Biochemist: The target is a bacterial STAS domain-containing protein: MTEMFSVDVQEKDGGVVILRTHGYLNNLLGKEIISICEEKIEAGKTHFLIDFKDTQLVNSLGISILLEVIQKLQMVGGALGSFNLSPMVNKTFIIMGLDQYSNVFTDETEAVKAYLN

The starting binder is a nanobody: QVQLQESGGGLVQAGGSLRLSCAASGRTFSIEIMGWFRQAPGTEREFVAAIFWSDGSAYYADSVKGRFTISIDKAKNTVYLQMNSLKPEDTAVYYCAALSNDVEDDGKLYWGQGTQVTVSS

Computed backbone of the complex, before any changes:
Amino acid sequence: MTEMFSVDVQEKDGGVVILRTHGYLNNLLGKEIISICEEKIEAGKTHFLIDFKDTQLVNSLGISILLEVIQKLQMVGGALGSFNLSPMVNKTFIIMGLDQYSNVFTDETEAVKAYLN
Amino acid sequence: QVQLQESGGGLVQAGGSLRLSCAASGRTFSIEIMGWFRQAPGTEREFVAAIFWSDGSAYYADSVKGRFTISIDKAKNTVYLQMNSLKPEDTAVYYCAALSNDVEDDGKLYWGQGTQVTVSS
């Protein structure tokens, strides 16, 4: 049985892309995230949000892929943000320095509002 | 690969204590986080506690805060769960878990086979 993971993609009015992840953020889920982000960047999207509600754990491999996504977004003037982080996910963000290269929001409303303009 | 073996479960009266152990073997240098989950019959597996291997930072579910303590012995690649003031609601199979950063296994979450904890009133 393969490890279960998925990403629900939602595009908001104003062009913000929300990735709602399920499962643990490791190399497998990370590869799916970056694949989706690359496709949307080619379609002109620049601002992305990750909803961690259903992702309670991440490892350094998954975070390294998110750093790669951040780099790609910086090249097009965009940004990556995150919300609904568990305390453990937040700890891993801090350990890997991701909180210094991306926005961490309290909830979806705050996050979407920040990126609508 | 990582193998996890739990021990220390059993039957205890409400208000009592148990200490669970989980020994990791195999490619243990890749472990970033170890923790405990539990599952009662007819329920989803729920988070209990986790500890970061790097600095020993510990995190707990609200239902066990103040009663359970997670700790590690890095020399033995072992995580412990000290369970005090046990309640019948704590009855479950307790699973050890380890989150790896090994690229060879795509950073897999490993599970032990579980150990039964039964709290009688």
């Amino acid at each position: 049985m393969t490890e279960m993971f998925s990403v629900d993609v939602q595009e908001k009015d104003g062009g913000v892309v929300i990735l709602r992840t399920h499962g643990y953020l490791n190399n497998l889920l990370g590869k799916e995230i970056i694949s989706i982000c690359e496709e949307k960047i080619e379609a002109g999207k620049t601002h992305f949000l990750i909803d961690f509600k259903d992702t309670q754990l991440v490892n350094s491999l998954g975070i390294s892929i998110l750093l790669e996504v951040i780099q790609k977004l910086q090249m097009v003037g965009g940004a990556l943000g995150s919300f609904n982080l568990s305390p453990m996910v937040n700890k891993t963000f801090i350990i890997m320095g991701l909180d210094q290269y991306s926005n961490v929001f309290t909830d979806e409303t705050e996050a979407v509002k920040a990126y609508l303009n | 690969q990582v193998q996890l073996q739990e021990s220390g479960g059993g039957l205890v009266q409400a208000g009592g204590s148990l200490r669970l152990s989980c020994a990791a073997s195999g490619r243990t240098f890749s472990i970033e986080i170890m923790g405990w989950f539990r599952q009662a019959p007819g329920t989803e597996r729920e988070f209990v506690a986790a500890i970061f291997w790097s600095d020993g930072s510990a995190y707990y579910a609200d239902s066990v805060k103040g009663r359970f303590t997670i700790s590690i012995d890095k020399a033995k690649n072992t995580v412990y769960l000290q369970m005090n003031s046990l309640k019948p609601e704590d009855t479950a199979v307790y699973y050890c878990a380890a989150l790896s950063n090994d690229v060879e296994d795509d950073g897999k979450l490993y599970w032990g086979q579980g150990t039964q904890v039964t709290v009688s009133s």

How does it sit?

Structural biologist: Every structure and binding outcome here is a prediction from a modeled interface, not a measurement. Numbering runs sequentially along each chain. The nanobody's CDR2 and framework Phe47 cover the target helix bearing Met88 and Lys91, while CDR1 reaches target Asn59 and Ser60. CDR3 lies across target Tyr24, Asn26 to Leu28, Leu57, Asn59 and Leu61. Each design is compared with its parent, the best so far.

Biochemist: Binder Glu32 rests against target Asn59 and hydrogen-bonds to the side chain and backbone of Ser60. What does p.Glu32His do?

Structural biologist: It is predicted to weaken binding sharply, and no reliable pose emerges. Histidine probably cannot match a carboxylate's reach and its ability to accept both bonds.

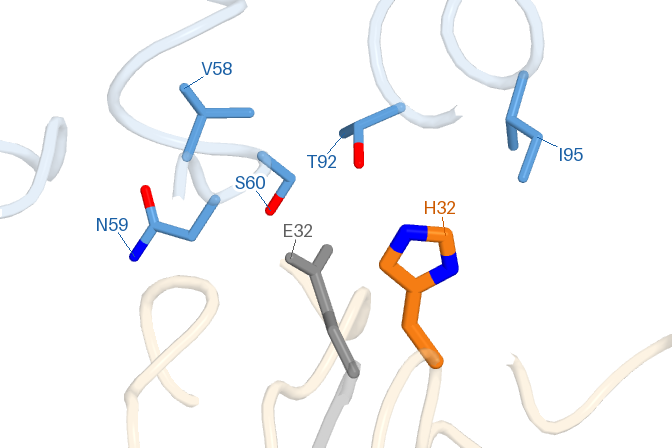
The change p.Glu32His near target Asn59 and Ser60, with the old side chain gray, the new one orange and target residues blue. In every panel, a dashed line is a polar contact in that particular model; a bond that most other predictions lack is treated as absent in the text.

Biochemist: And p.Asn101Leu, where CDR3 only grazes target Asn59, Ser60 and Leu61?

Structural biologist: Predicted affinity decreases steeply, with no dependable placement. Such light contacts don't explain that, though asparagine may help shape the loop.

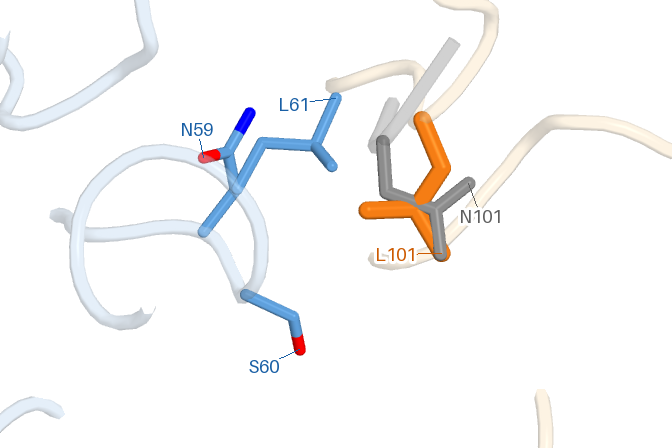
The change p.Asn101Leu beside target Asn59, Ser60 and Leu61.

Biochemist: Binder Lys108 brushes target Asn26. What about p.Lys108Asn?

Structural biologist: Predicted affinity is essentially unchanged, so the parent stays. Asparagine brushes the same residue, and binder Trp111 gains a hydrogen bond to target Glu3. The lysine's charge seems dispensable.

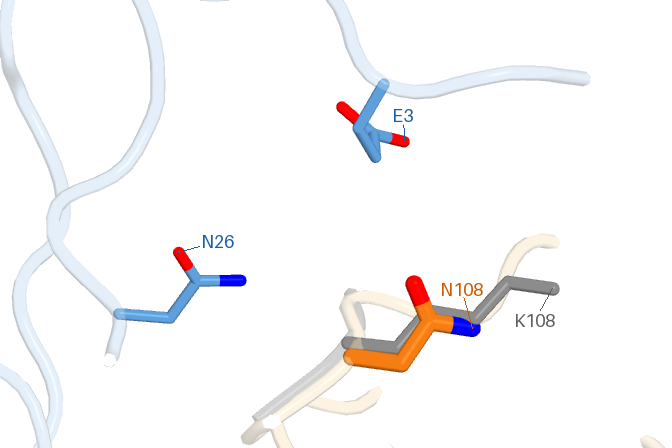
The change p.Lys108Asn with target Glu3 and Asn26.

Biochemist: Next is p.Glu32Thr + p.Ser57Tyr + p.Leu99Asn + p.Asp106Val. Besides Glu32's bonds, this involves Ser57's hydrogen bond to target Lys91, Leu99's contact with target Asn59, and Asp106's hold on target Asn26, Asn27 and Leu28.

Structural biologist: The set is predicted to diminish binding greatly, leaving no trustworthy pose. Several hydrogen-bonding side chains go at once, a plausible cause, but no single change can be blamed.

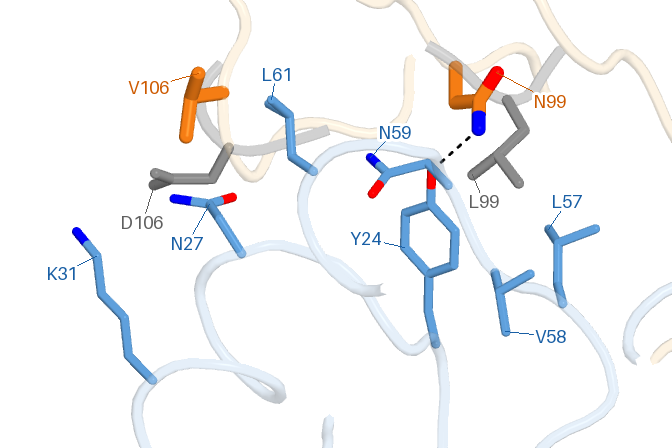
The changes p.Asp106Val and p.Leu99Asn near target Asn27, Lys31 and Asn59.

Biochemist: How about p.Phe52Asn + p.Ser54Gly + p.Asn101Tyr + p.Asp102Asn? Phe52 lies against target Met88, Lys91 and Ile95. Ser54 has no lasting contact, while Asn101 and Asp102 skim target Leu61.

Structural biologist: Predicted affinity decreases drastically, and the complex cannot be modeled with confidence. Removing an aromatic ring from a greasy patch could be costly, as could replacing Asn101 again.

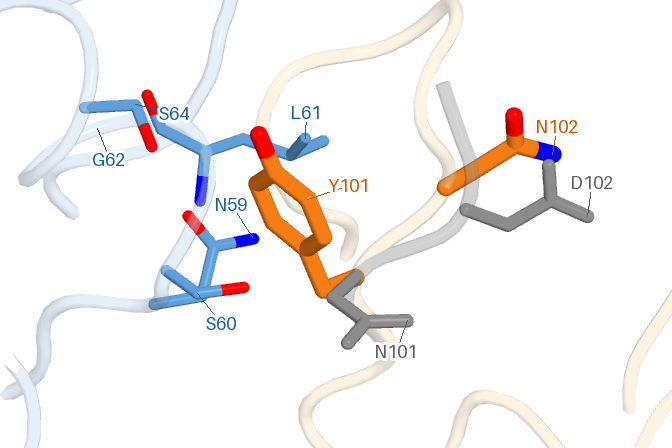
The changes p.Asn101Tyr and p.Asp102Asn overlaid on the parent's pose, near target Asn59, Ser60 and Leu61.

Biochemist: Then p.Leu99Trp + p.Asn101Trp + p.Val103Leu + p.Gly107His. Leu99 and Asn101 sit by target Asn59, Val103 meets target Leu61, and Gly107's backbone bonds to target Asn26 and Asn59.

Structural biologist: Together they are predicted to weaken binding severely. No convincing pose remains. All four add bulk, which may crowd a loop lying close to the target.

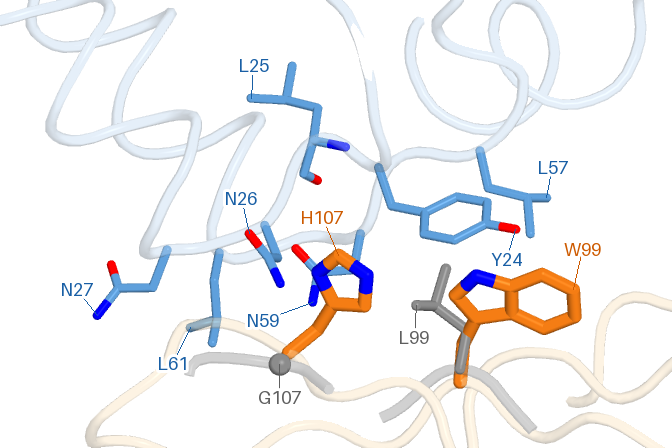
The changes p.Leu99Trp and p.Gly107His overlaid on the parent's pose, near target Tyr24, Asn26 and Asn59.

Biochemist: What if Lys108, with its light touch on target Asn26, undergoes p.Lys108Pro?

Structural biologist: That is predicted to strengthen binding, and it becomes the parent. Proline only grazes target Tyr24 and Asn26, but the backbones of binder Ser100 and Gly107 gain hydrogen bonds to Tyr24. Its ring restricts the backbone, probably holding CDR3 in a useful shape.

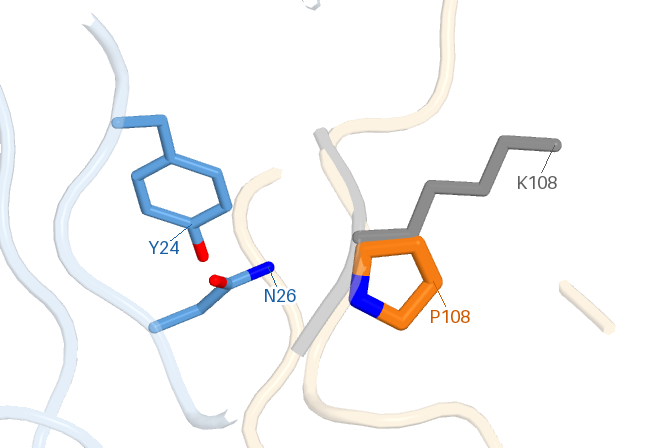
The change p.Lys108Pro beside target Tyr24 and Asn26.

Biochemist: Now p.Glu32Met + p.Asp102Glu + p.Val103Leu + p.Asp106Phe. Glu32 bonds to target Ser60, and Asp102 and Val103 are at target Leu61. In this parent, Asp106 also forms a salt bridge with target Lys31.

Structural biologist: Predicted affinity decreases a great deal. The pose shifts, Met32 merely brushes target Met88, and the other three hold no stable contact. Binder Phe52 also leaves Met88, and Leu99 and Ser100 lose target Tyr24. Swapping two polar anchors for hydrophobic groups may unseat the nanobody.

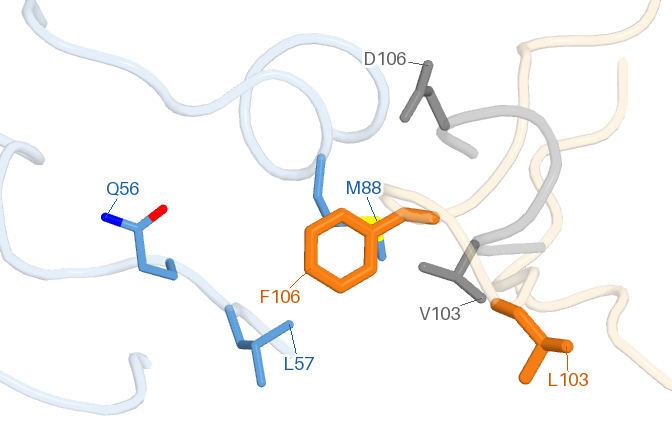
The changes p.Asp106Phe and p.Val103Leu, with the parent overlaid on the new pose, near target Gln56, Leu57 and Met88.

Biochemist: And p.Glu32Met + p.Tyr59Trp + p.Ser100Met + p.Asp106Leu? Alongside those two acidic residues, Tyr59 covers target Pro87, Met88 and Lys91, and Ser100's backbone bonds to target Tyr24 and Asn59.

Structural biologist: This is predicted to diminish binding heavily, without a credible pose. Losing both carboxylates could account for it, so we learn little about the other two changes.

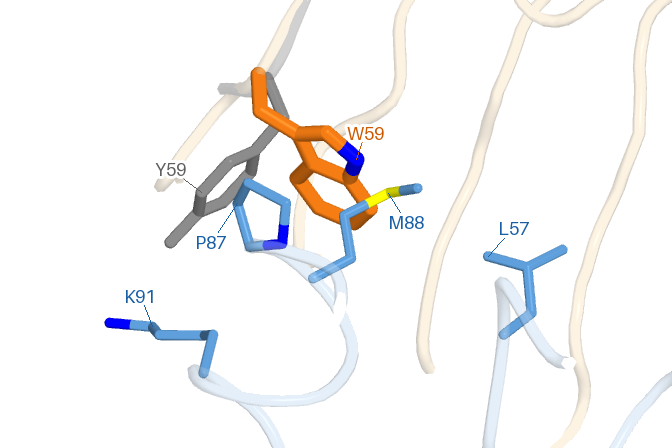
The change p.Tyr59Trp overlaid on the parent's pose, near target Pro87, Met88 and Lys91.

Biochemist: Consider p.Leu99Ile + p.Ser100Pro + p.Asp102Asn + p.Asp106Glu. Leu99 now lies against target Tyr24 and Leu57. Ser100 makes its backbone bonds, Asp102 skims target Leu61, and Asp106 pairs with target Lys31.

Structural biologist: A large decrease in affinity is predicted, and placement is uncertain. Proline has no backbone amide hydrogen and may distort this stretch, while glutamate may be too long at 106. Neither effect is isolated.

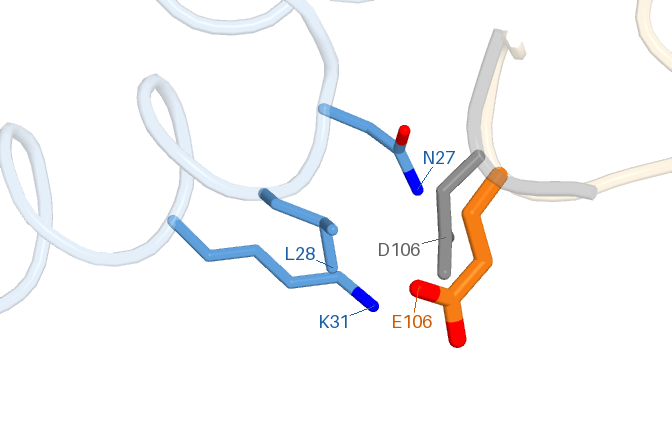
The change p.Asp106Glu near target Asn27, Leu28 and Lys31.

Biochemist: What about p.Asp106Gln alone? The aspartate nestles against target Asn27 and Leu28, with a backbone bond to Asn26 and the bridge to Lys31.

Structural biologist: It is predicted to weaken binding greatly. Glutamine only skims target Asn26, Asn27, Leu28 and Leu61. Binder Ser100 and Gly107 lose their bonds to target Tyr24 and Asn26 respectively, and Glu32 slips off target Asn59. The longer side chain probably fits poorly and displaces the loop.

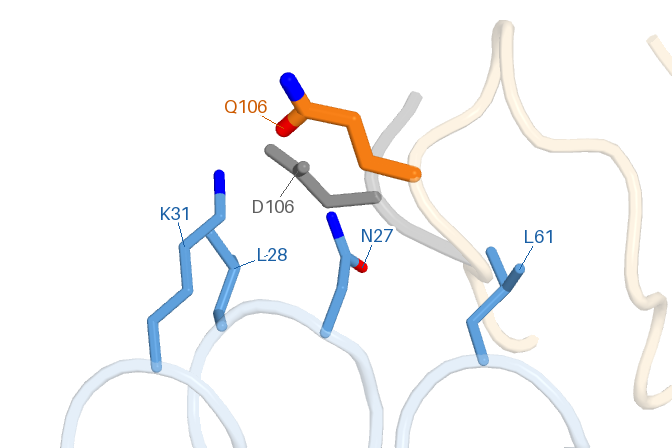
The change p.Asp106Gln near target Asn27, Leu28, Lys31 and Leu61.

Biochemist: And p.Leu99Val, at the contact with target Tyr24 and Leu57?

Structural biologist: Predicted affinity increases, and this is carried forward. Valine keeps both contacts and adds target Asn59, while binder Leu109 gains contact with target Glu3. A more compact hydrophobic side chain may let CDR3 settle closer.

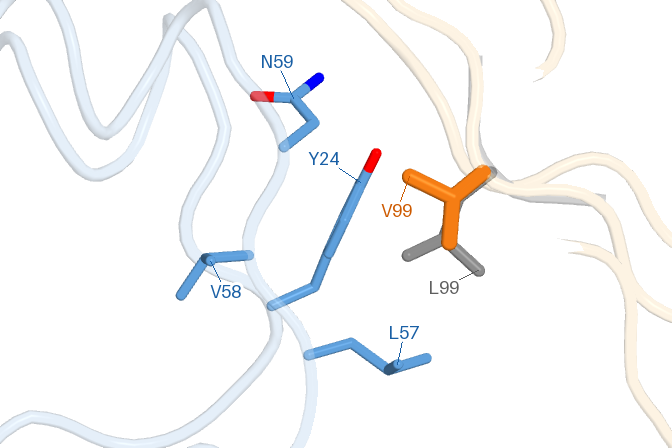
The change p.Leu99Val among target Tyr24, Leu57 and Asn59.

Biochemist: Next, p.Ile33Leu + p.Glu104Asp + p.Asp105Ile + p.Asp106Asn. Ile33 grazes target Leu57, Val58 and Thr92, and Glu104 and Asp105 have no lasting contacts. Asp106 engages target Asn26, Asn27, Leu28 and Lys31.

Structural biologist: The combination is predicted to boost binding, so all four enter the parent. Binder Leu33 and Ala50 now press against target Met88, while 104 and 105 remain free. Asn106 keeps the aspartate's contacts except the salt bridge, and binder Gly107 loses its bond to target Asn26. Better burial of Met88 may help, but credit cannot be divided. Set beside glutamine, asparagine suggests that length matters more than charge at 106.

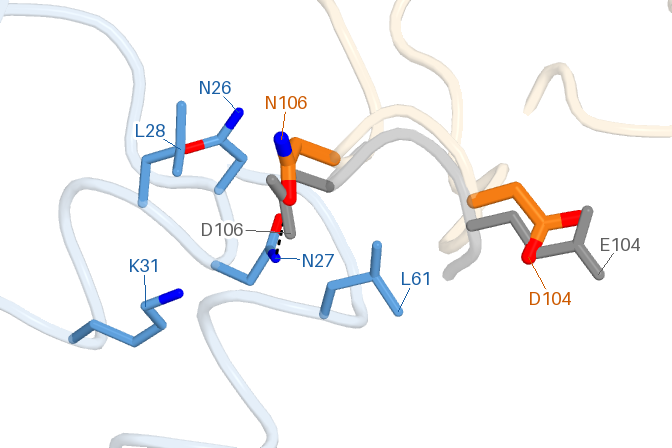
The changes p.Asp106Asn and p.Glu104Asp near target Asn26, Asn27, Leu28 and Lys31.

Biochemist: Then p.Ala50Trp + p.Asp55Glu + p.Val103Leu + p.Leu109Tyr. Ala50 touches target Met88, Asp55 forms a salt bridge with target Lys91, Val103 meets target Leu61, and Leu109 lies against target Tyr24 and Leu57.

Structural biologist: Predicted affinity decreases sharply, and no pose is dependable. Each replacement is larger at an existing contact, so crowding is a reasonable guess.

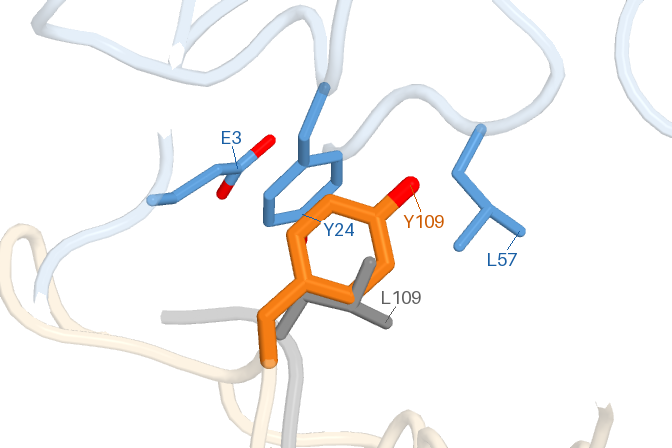
The change p.Leu109Tyr near target Glu3, Tyr24 and Leu57.

Biochemist: What does p.Ala50Arg do by itself, at that contact with target Met88?

Structural biologist: Binding is predicted to weaken drastically, with no reliable pose. A long, charged side chain probably cannot fit where a methyl group meets methionine, and target Lys91 nearby may repel it.

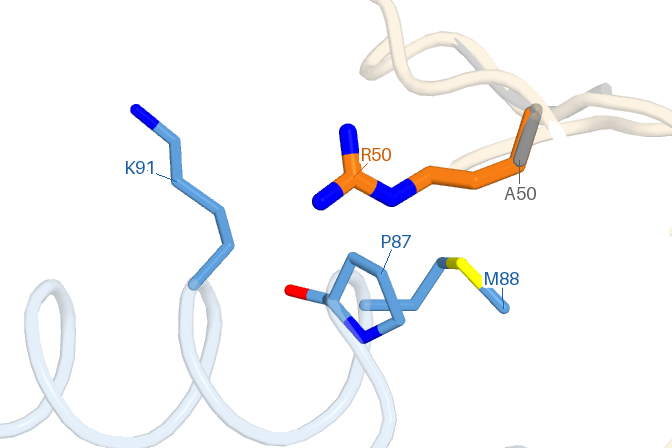
The change p.Ala50Arg overlaid on the parent's pose, near target Pro87, Met88 and Lys91.

Biochemist: And p.Pro108Leu, where proline just brushes target Tyr24?

Structural biologist: It is predicted to diminish binding, so proline stays. Leucine grazes target Tyr24 and Asn26, but binder Val103 leaves target Leu61, and Asn106 loses its bonds to target Asn26 and Asn27. That fits proline acting through loop shape rather than direct contact.

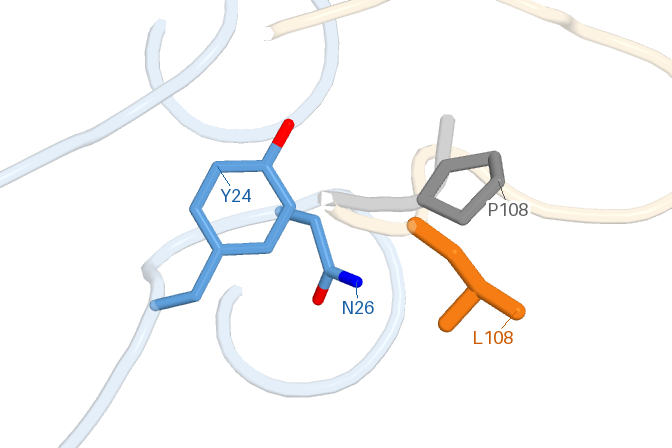
The change p.Pro108Leu beside target Tyr24 and Asn26.

Biochemist: Which design comes out best overall?

Structural biologist: The one carrying p.Ile33Leu + p.Leu99Val + p.Glu104Asp + p.Asp105Ile + p.Asp106Asn + p.Lys108Pro. It is predicted to bind far more strongly than the start, with a confidently modeled interface.

Its sequence is: QVQLQESGGGLVQAGGSLRLSCAASGRTFSIELMGWFRQAPGTEREFVAAIFWSDGSAYYADSVKGRFTISIDKAKNTVYLQMNSLKPEDTAVYYCAAVSNDVDINGPLYWGQGTQVTVSS

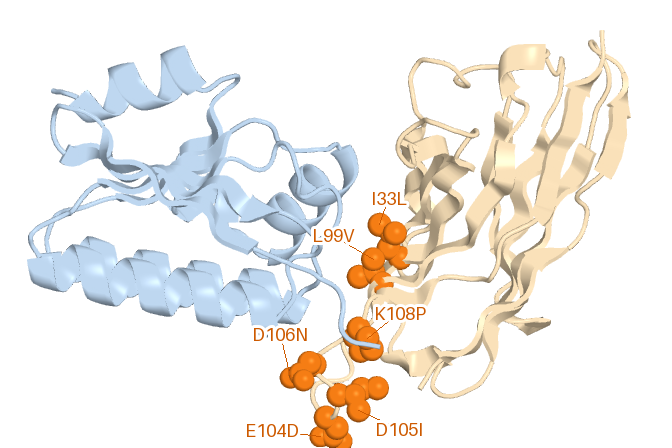
The whole final complex, with the target pale blue, the binder pale orange and side chains that differ from the start as orange spheres.

Biochemist: So what does this target want from a binder?

Structural biologist: The predictions favor a snug hydrophobic surround for target Met88, built from binder Leu33, Phe47, Phe52, Tyr59 and a small Ala50, with Asp55 and Ser57 as polar partners for target Lys91. They favor Glu32 accepting hydrogen bonds from target Ser60.

In CDR3, they favor compact Val99 beside Leu109 on target Tyr24 and Leu57, and Val103 on target Leu61. Position 106 suits a short polar side chain against target Asn27 and Leu28. Pro108 appears to brace the loop so that the backbones of Ser100 and Gly107 bond to target Tyr24 and Asn59.

They disfavor histidine at 32, arginine at 50, glutamine at 106 and leucine at 101 or 108, even though those last two positions hardly contact the target. Adding bulk at several close contacts also looks best avoided, although that evidence comes from grouped changes.